# A nanobody interface on penicillinase repressor

The target was a penicillinase repressor from Erysipelotrichaceae, a member of a family of DNA-binding proteins that regulate β-lactam resistance.

Target sequence: MKVSHLTKRENEIMEIFWQSEKPLSSNDICLEAPHISKNTVQAVIRKLLSMNFIEIAGLGYNKNALTREFSPCISQAEYFDNFLVRDTSFELAANFIRRTEDINELEQLEELIRERKEAL

The site combined helical residues, including S26, K38, Q42, I45 and R46, with strand residues in the stretch from E55 to F70. The binder was a 120-residue nanobody, numbered here sequentially along its chain rather than by an antibody scheme.

Starting design: EVQLVESGGGLVQAGGSLRLSCAASGFISSSYDLTWYRQAPGKEREWVAAIVARGQILYADSVKGRFTISRDNSKNTVYLQMNSLKPEDTAVYYCNVAKYVDGEVSEQYWGQGTQVTVSS

Predicted complex (target, then binder):
Amino acid sequence: MKVSHLTKRENEIMEIFWQSEKPLSSNDICLEAPHISKNTVQAVIRKLLSMNFIEIAGLGYNKNALTREFSPCISQAEYFDNFLVRDTSFELAANFIRRTEDINELEQLEELIRERKEAL
Amino acid sequence: EVQLVESGGGLVQAGGSLRLSCAASGFISSSYDLTWYRQAPGKEREWVAAIVARGQILYADSVKGRFTISRDNSKNTVYLQMNSLKPEDTAVYYCNVAKYVDGEVSEQYWGQGTQVTVSS
Repeated sequence: MKVSHLTKRENEIMEIFWQSEKPLSSNDICLEAPHISKNTVQAVIRKLLSMNFIEIAGLGYNKNALTREFSPCISQAEYFDNFLVRDTSFELAANFIRRTEDINELEQLEELIRERKEAL
Repeated sequence: EVQLVESGGGLVQAGGSLRLSCAASGFISSSYDLTWYRQAPGKEREWVAAIVARGQILYADSVKGRFTISRDNSKNTVYLQMNSLKPEDTAVYYCNVAKYVDGEVSEQYWGQGTQVTVSS
């Protein structure tokens, strides 16, 4: 996937979306980032929608009015993968493997490696 | 102004199916969201299925895999196919047509509602 770099403010808002387990409205973003005006949040959301970084994922209420809620279309990992050089990406994967204490994660990674080797 | 008339509700045994229709008095452009809401006695109205901007289809978690929303532009009609119905699906179902600006409703129309009752 080819993506554009996020500005500082866009990245700040995307991090809120990436950290959320549920869809968020513009008002939810404002509550999480009270230093950003509502107009700025709405403009960033409009741009993130146009860039396909987020999508409409639900409906909700803001002070008894219907609102749209949004979720990421692209994971944070996918975003950064577009900008990392191959050596860095390999080192990040190796470091994760070395640090994890969850055998289930290691088994999942082992299966991915096996599947990829068979497809080559 | 768009007028909306729901039909197809009724009494059905648990596990059964119903198809709701929402007939619009005129053409509804792709800039409007087409949403089915429901309201059970004593509860707030909640969305269940929507066709939103660019034709994206959304389902609430409680109905995923059981309900299907669709539209027929030649008939100006929105449908909700409800399968594997449960007693907790008992509610008045409403058709909503709404336009959003920056994630907030700017224009909306509601039908009168159609009763769905699912017996155990």

All structures and effects on binding described here were computed, and none was measured.

In the starting model, the binder's CDR2 and framework lay against target I56 to L59. Binder Y37, W110 and part of CDR3 surrounded target L66. Three acidic binder residues, D33, D102 and E104, formed salt bridges with target R68, R46 and K38, respectively.

## The strand edge and the tip of CDR3

The variant combining Q56K and L58F in CDR2 with G103D in CDR3 was a poorer predicted binder than the starting design. Binder Q56 had only grazed the target, whereas K56 formed a salt bridge with target E55 and a hydrogen bond to the I56 backbone. Binder F58 extended the leucine's packing to target G58 and L59. D103 hydrogen-bonded to target S26, Q42 and T67, but the backbone bonds from binder 103 to target R68 and binder V105 to target L66 disappeared. Three consecutive acids at 102 to 104 may have strained the loop, and the starting design was retained.

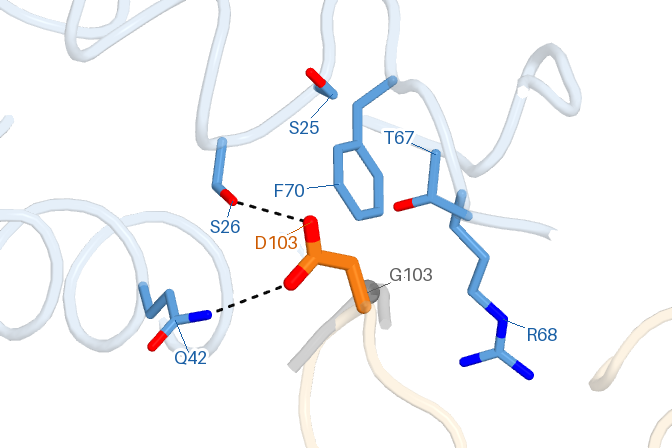
G103D near target S26, Q42, T67 and R68, with the old side chain gray, the new one orange and target residues blue. Dashes in these pictures mark polar contacts in a single prediction; a bond that most other predictions lack is treated as absent in the text.

Q56R with D102Q was predicted to be strongly deleterious. It removed the charge that paired binder D102 with target R46, but no reliable pose emerged to show what either new side chain did.

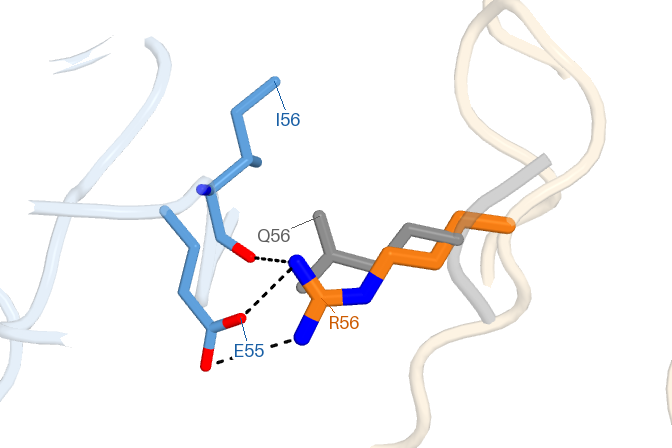
Q56R beside target E55 and I56.

Q56K, D102T and G103D together were predicted to be beneficial. Binder K56 again engaged target E55 and I56. T102 traded the salt bridge to target R46 for a hydrogen bond and packed against Q42, I45 and R46, as suits a small side chain bearing both a hydroxyl and a methyl. D103 hydrogen-bonded to target S26 and Q42 and packed against F70, this time preserving the backbone bond to R68. Since K56 and D103 had also appeared in a losing variant, their value seemed to depend on context, plausibly on a neutral residue at 102. This became the best design so far.

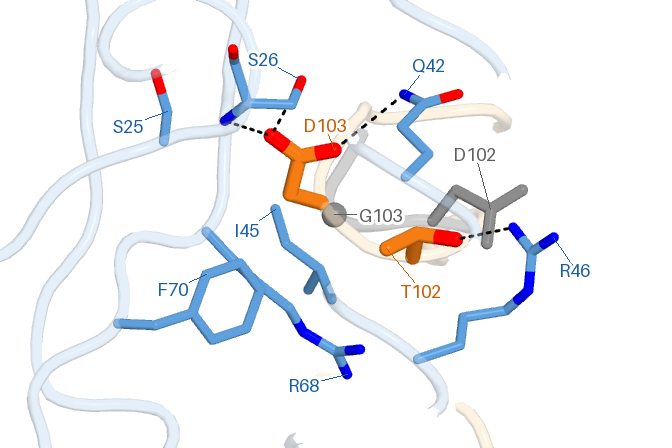
G103D and D102T among target S26, Q42, I45, R46, R68 and F70.

## CDR3 against the target's helices

The calculation strongly disfavored D103L, E104D and V105S. Binder L103 packed against the helices but could not reproduce the aspartate's hydrogen bonds, and T102 lost its packing on target Q42 and I45 and its bond to R46. Binder D104 kept the salt bridge to target K38, while S105 gave up the valine's contact with L66. Hydrophobic packing at 103 was apparently a poor exchange for the polar network.

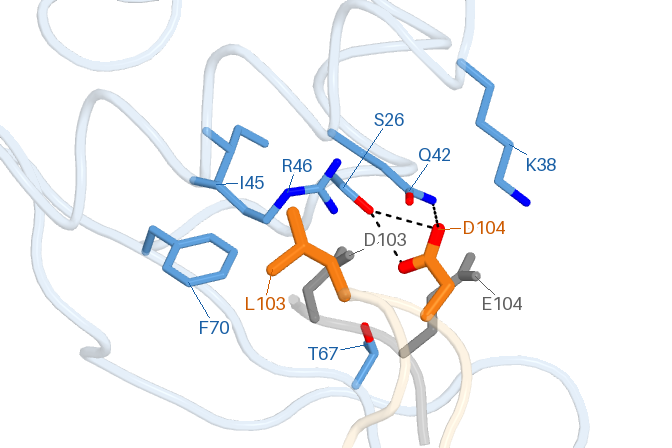
D103L and E104D near target S26, K38, Q42, I45 and R46.

D33E, A98Y and E104L were predicted to destabilize the complex severely. These substitutions lengthened the acid paired with target R68, put a large ring where alanine had skimmed target L66, and removed the partner of target K38. With no dependable pose, their effects could not be separated.

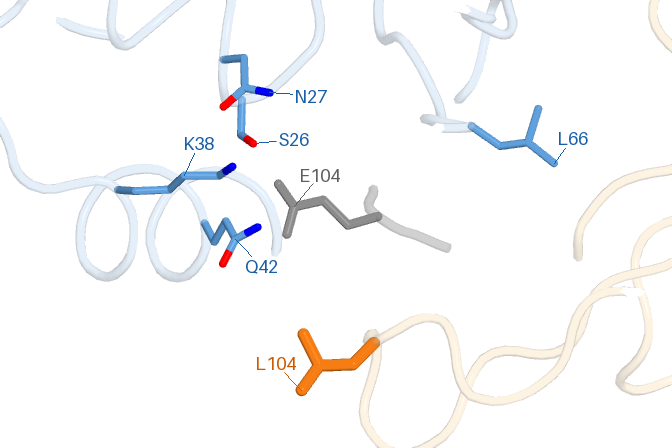
E104L near target K38 and Q42, with the variant laid onto the earlier design's pose.

A variant carrying L58G, T102I and D103N was also a much poorer predicted binder, and its placement was uncertain. Glycine removed the side chain resting on target I56 and A57, isoleucine lacked the hydroxyl for bonding to target R46, and asparagine neutralized the acid beside target S26. Any of these could have mattered.

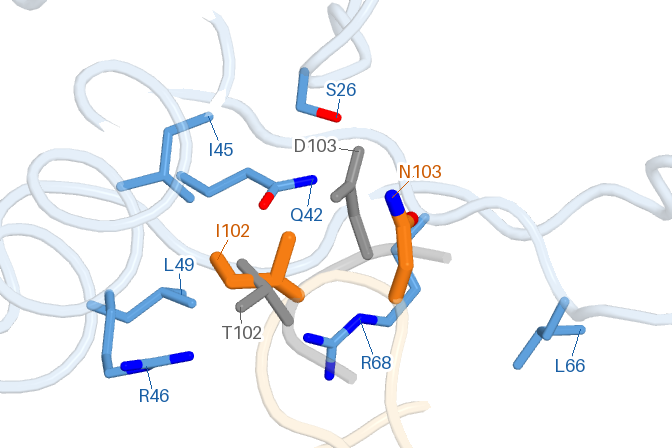
D103N and T102I near target S26, Q42, I45, R46 and R68.

## Target R68 and its neighbors

Y32D and D33S in CDR1, together with L58F, were favored by the calculation. Binder S33 replaced the salt bridge to target R68 with a hydrogen bond, and the backbone of S31 gained another. D32 made only marginal contact with that arginine, where the tyrosine had made no consistent contact at all. Binder F58 spread across target I56 to L59, a stretch whose small alanine and glycine leave room for a flat ring. Framework W47 gained packing on target Y61 and L66, although its bond to L59 and some other framework contacts were lost. No substitution could be credited alone, and all three were carried forward.

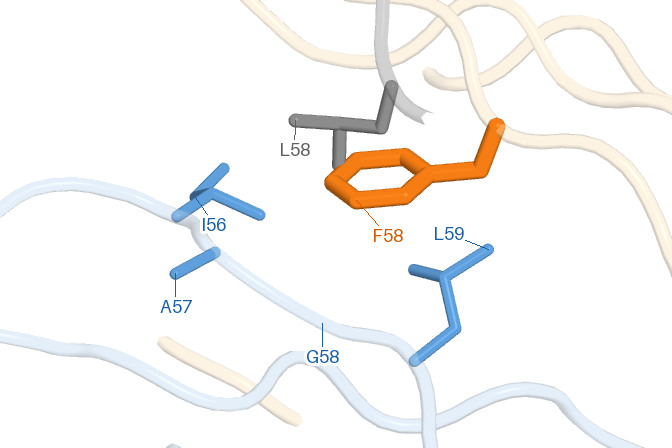
L58F against target I56, A57, G58 and L59.

V52L, T102L and E104S proved strongly deleterious in the prediction. The larger leucines reached further, binder L52 to target L59 and L102 to target F70. However, the hydrogen bond to target R46 and the salt bridge to K38 vanished, binder D103 lost target Q42, and binder F58 lost target I56. The extra nonpolar contact probably could not repay those losses.

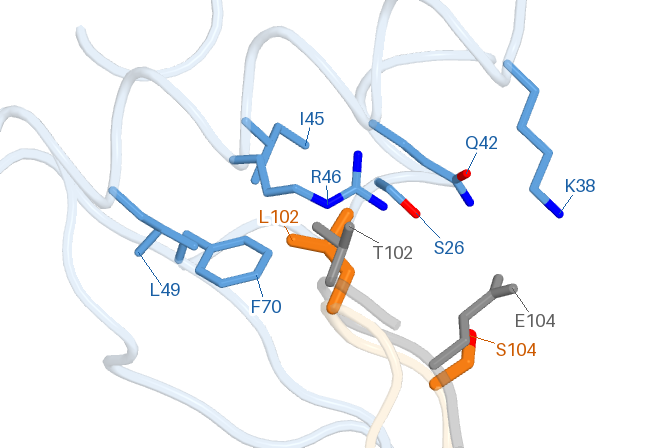
T102L and E104S near target K38, Q42, I45, R46 and F70.

S31D in CDR1 with A53P in CDR2 gave a better predicted binder. D31 kept the serine's backbone bond to target R68 and added a salt bridge. P53 packed against target I56 and R68, which alanine had hardly reached, and its ring may also have stiffened the loop. The arginine now had both charged and nonpolar partners in this region, and the variant became the best design so far.

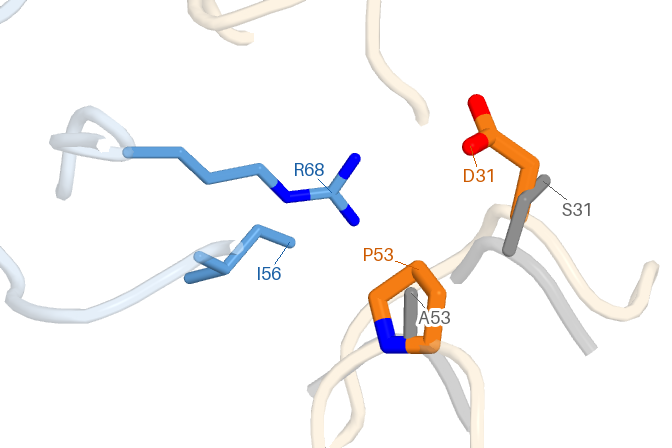
A53P and S31D beside target I56 and R68.

D32S with S33A was predicted to destabilize the complex markedly. Binder position 32 remained at the fringe of target R68, while A33 lost the serine's hydrogen bond to it. That hydroxyl and the nearby negative charge may both have helped hold the arginine, though so small a change in contacts did not fully explain the size of the drop.

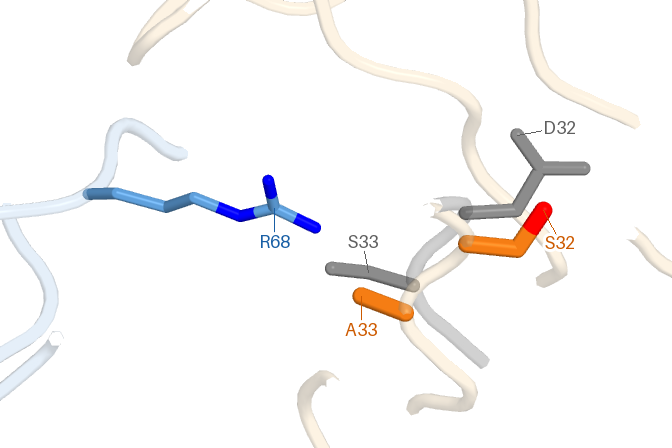
S33A and D32S beside target R68.

## The strand from I56 to L59

The CDR2 substitutions V52T, R54D and F58K were strongly disfavored. Binder T52 shifted from target I56 to L59, and D54 lost the arginine's hydrogen bond to target N52. Binder K58 bonded to the backbone of target L59 but covered much less of the strand than the ring had. The D31 salt bridge and S33 hydrogen bond to target R68 also disappeared, suggesting that the disturbance had spread to CDR1.

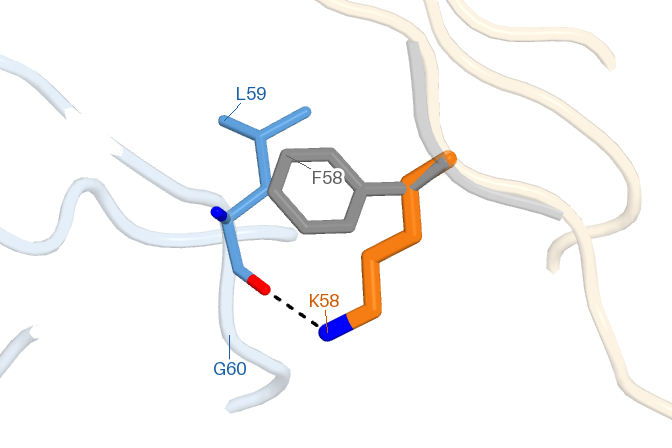
F58K near target L59 and G60, with the old binder laid onto the new pose.

D31P, T35R and F58Y made a far poorer predicted binder. Proline removed the charge facing target R68, arginine introduced a bulky cation near target L66, and tyrosine added a hydroxyl to the ring on the strand. No credible pose was obtained, so the result said little about tyrosine itself.

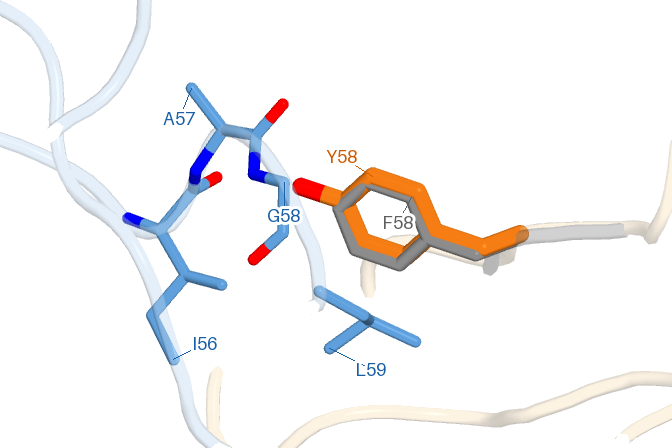
F58Y against target I56 to L59, with the variant laid onto the earlier design's pose.

Restoring two starting residues through F58L and T102D was predicted to be highly deleterious. Binder L58 touched only target A57 and G58. D102 recovered the salt bridge to target R46 but lost the threonine's packing on I45 and R46, and recreated the run of three acids. Elsewhere, binder D31 lost its salt bridge and W47 lost target Y61. The reduced packing may have outweighed the recovered charge pair.

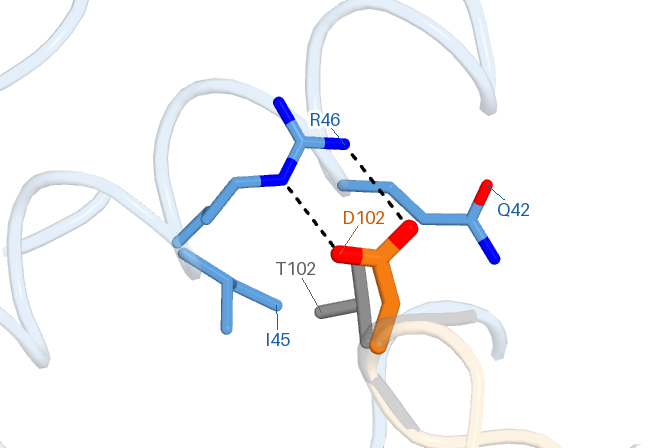
T102D beside target Q42, I45 and R46.

## Between target S26, Q42 and R68

D32S, V52S and D103S were heavily disfavored by the calculation, which could not place the binder reliably. The serines removed two negative charges near target R68 and the valine that had rested on target I56. At 103, serine was probably too short to span target S26 and Q42.

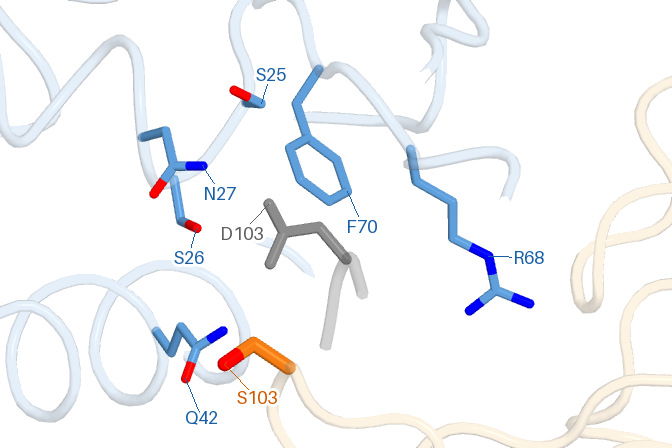
D103S near target S26, Q42, R68 and F70, with the variant laid onto the earlier design's pose.

K56Y, T102N and D103Q were predicted to destabilize the complex greatly. Tyrosine could not supply the lysine's charge to target E55, and the two amides altered the shape and charge of the CDR3 tip. The pose was too uncertain to assign a cause.

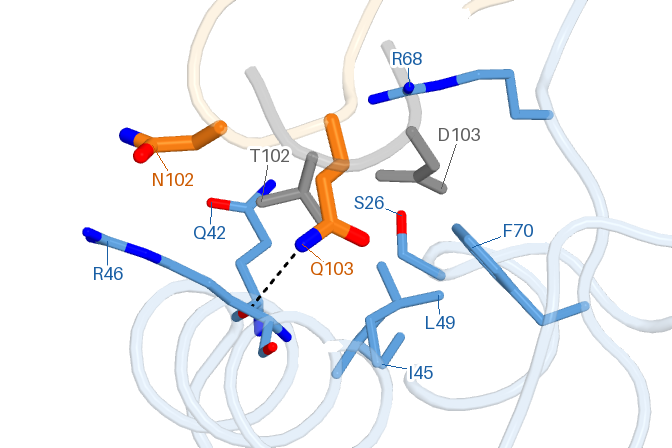
D103Q and T102N near target S26, Q42, I45, R46 and R68.

The combination of D32Y, T102D and D103G was a much poorer predicted binder, again without a trustworthy pose. All three were starting residues, which suggested that the other accumulated substitutions depended on at least one of the side chains replaced here.

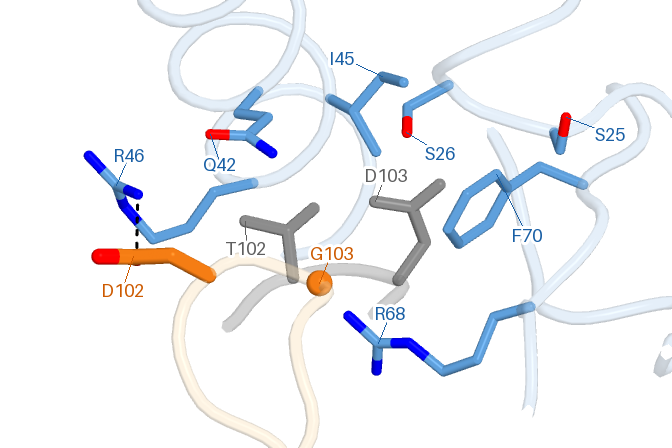
D103G and T102D near target S26, Q42, I45, R46 and R68.

S33D, Y100F and D103G were predicted to be strongly deleterious. Binder D33 regained its salt bridge to target R68, but F100, lacking a hydroxyl, lost the tyrosine's bond to the backbone of target L66. G103 made no lasting contact, and T102 lost its packing on target I45 and R46. Binder E104 gained contact with target Q42, apparently too little to compensate for the loosened loop.

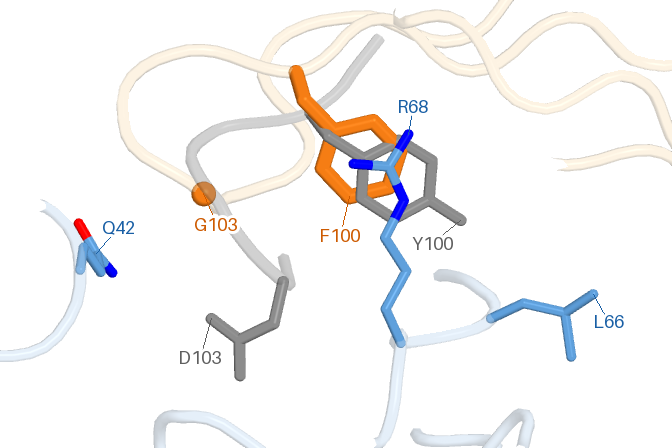
D103G and Y100F near target Q42, L66 and R68, with the old binder laid onto the new pose.

## The resulting complex

The best design overall carried S31D, Y32D, D33S, A53P, Q56K, L58F, D102T and G103D. It was a far better predicted binder than the starting design, with a confidently modelled interface.

Final design: EVQLVESGGGLVQAGGSLRLSCAASGFISSDDSLTWYRQAPGKEREWVAAIVPRGKIFYADSVKGRFTISRDNSKNTVYLQMNSLKPEDTAVYYCNVAKYVTDEVSEQYWGQGTQVTVSS

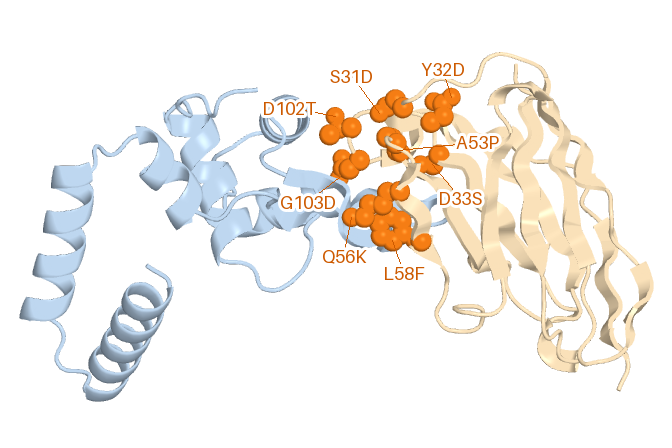
The final complex, with the target pale blue, the binder pale orange and side chains that differ from the start as orange spheres.

## What the target wants from a binder

The predictions favored surrounding target R68 from all three CDRs, with an acid at binder 31, a small hydroxyl at 33, and packing from P53, Y100 and D103. At the CDR3 tip, they favored a compact, neutral threonine at 102 against target Q42, I45 and R46, an aspartate at 103 bonding to S26 and Q42, and a glutamate at 104 for K38.

Along the target's strands, the favored binder had nonpolar V52 and P53 on I56, a lysine at 56 for E55, and a phenylalanine at 58 lying across I56 to L59. Its framework Y37 and W47 covered target L66, whose backbone bonded to binder Y100.

The calculation disfavored variants that placed acids at both 102 and 103, replaced D103 or E104, traded CDR3 hydrogen bonds for hydrophobic bulk, or removed the ring at 58 or the hydroxyl at 33. Because substitutions always came in groups, these predicted preferences applied to combinations more securely than to any single residue.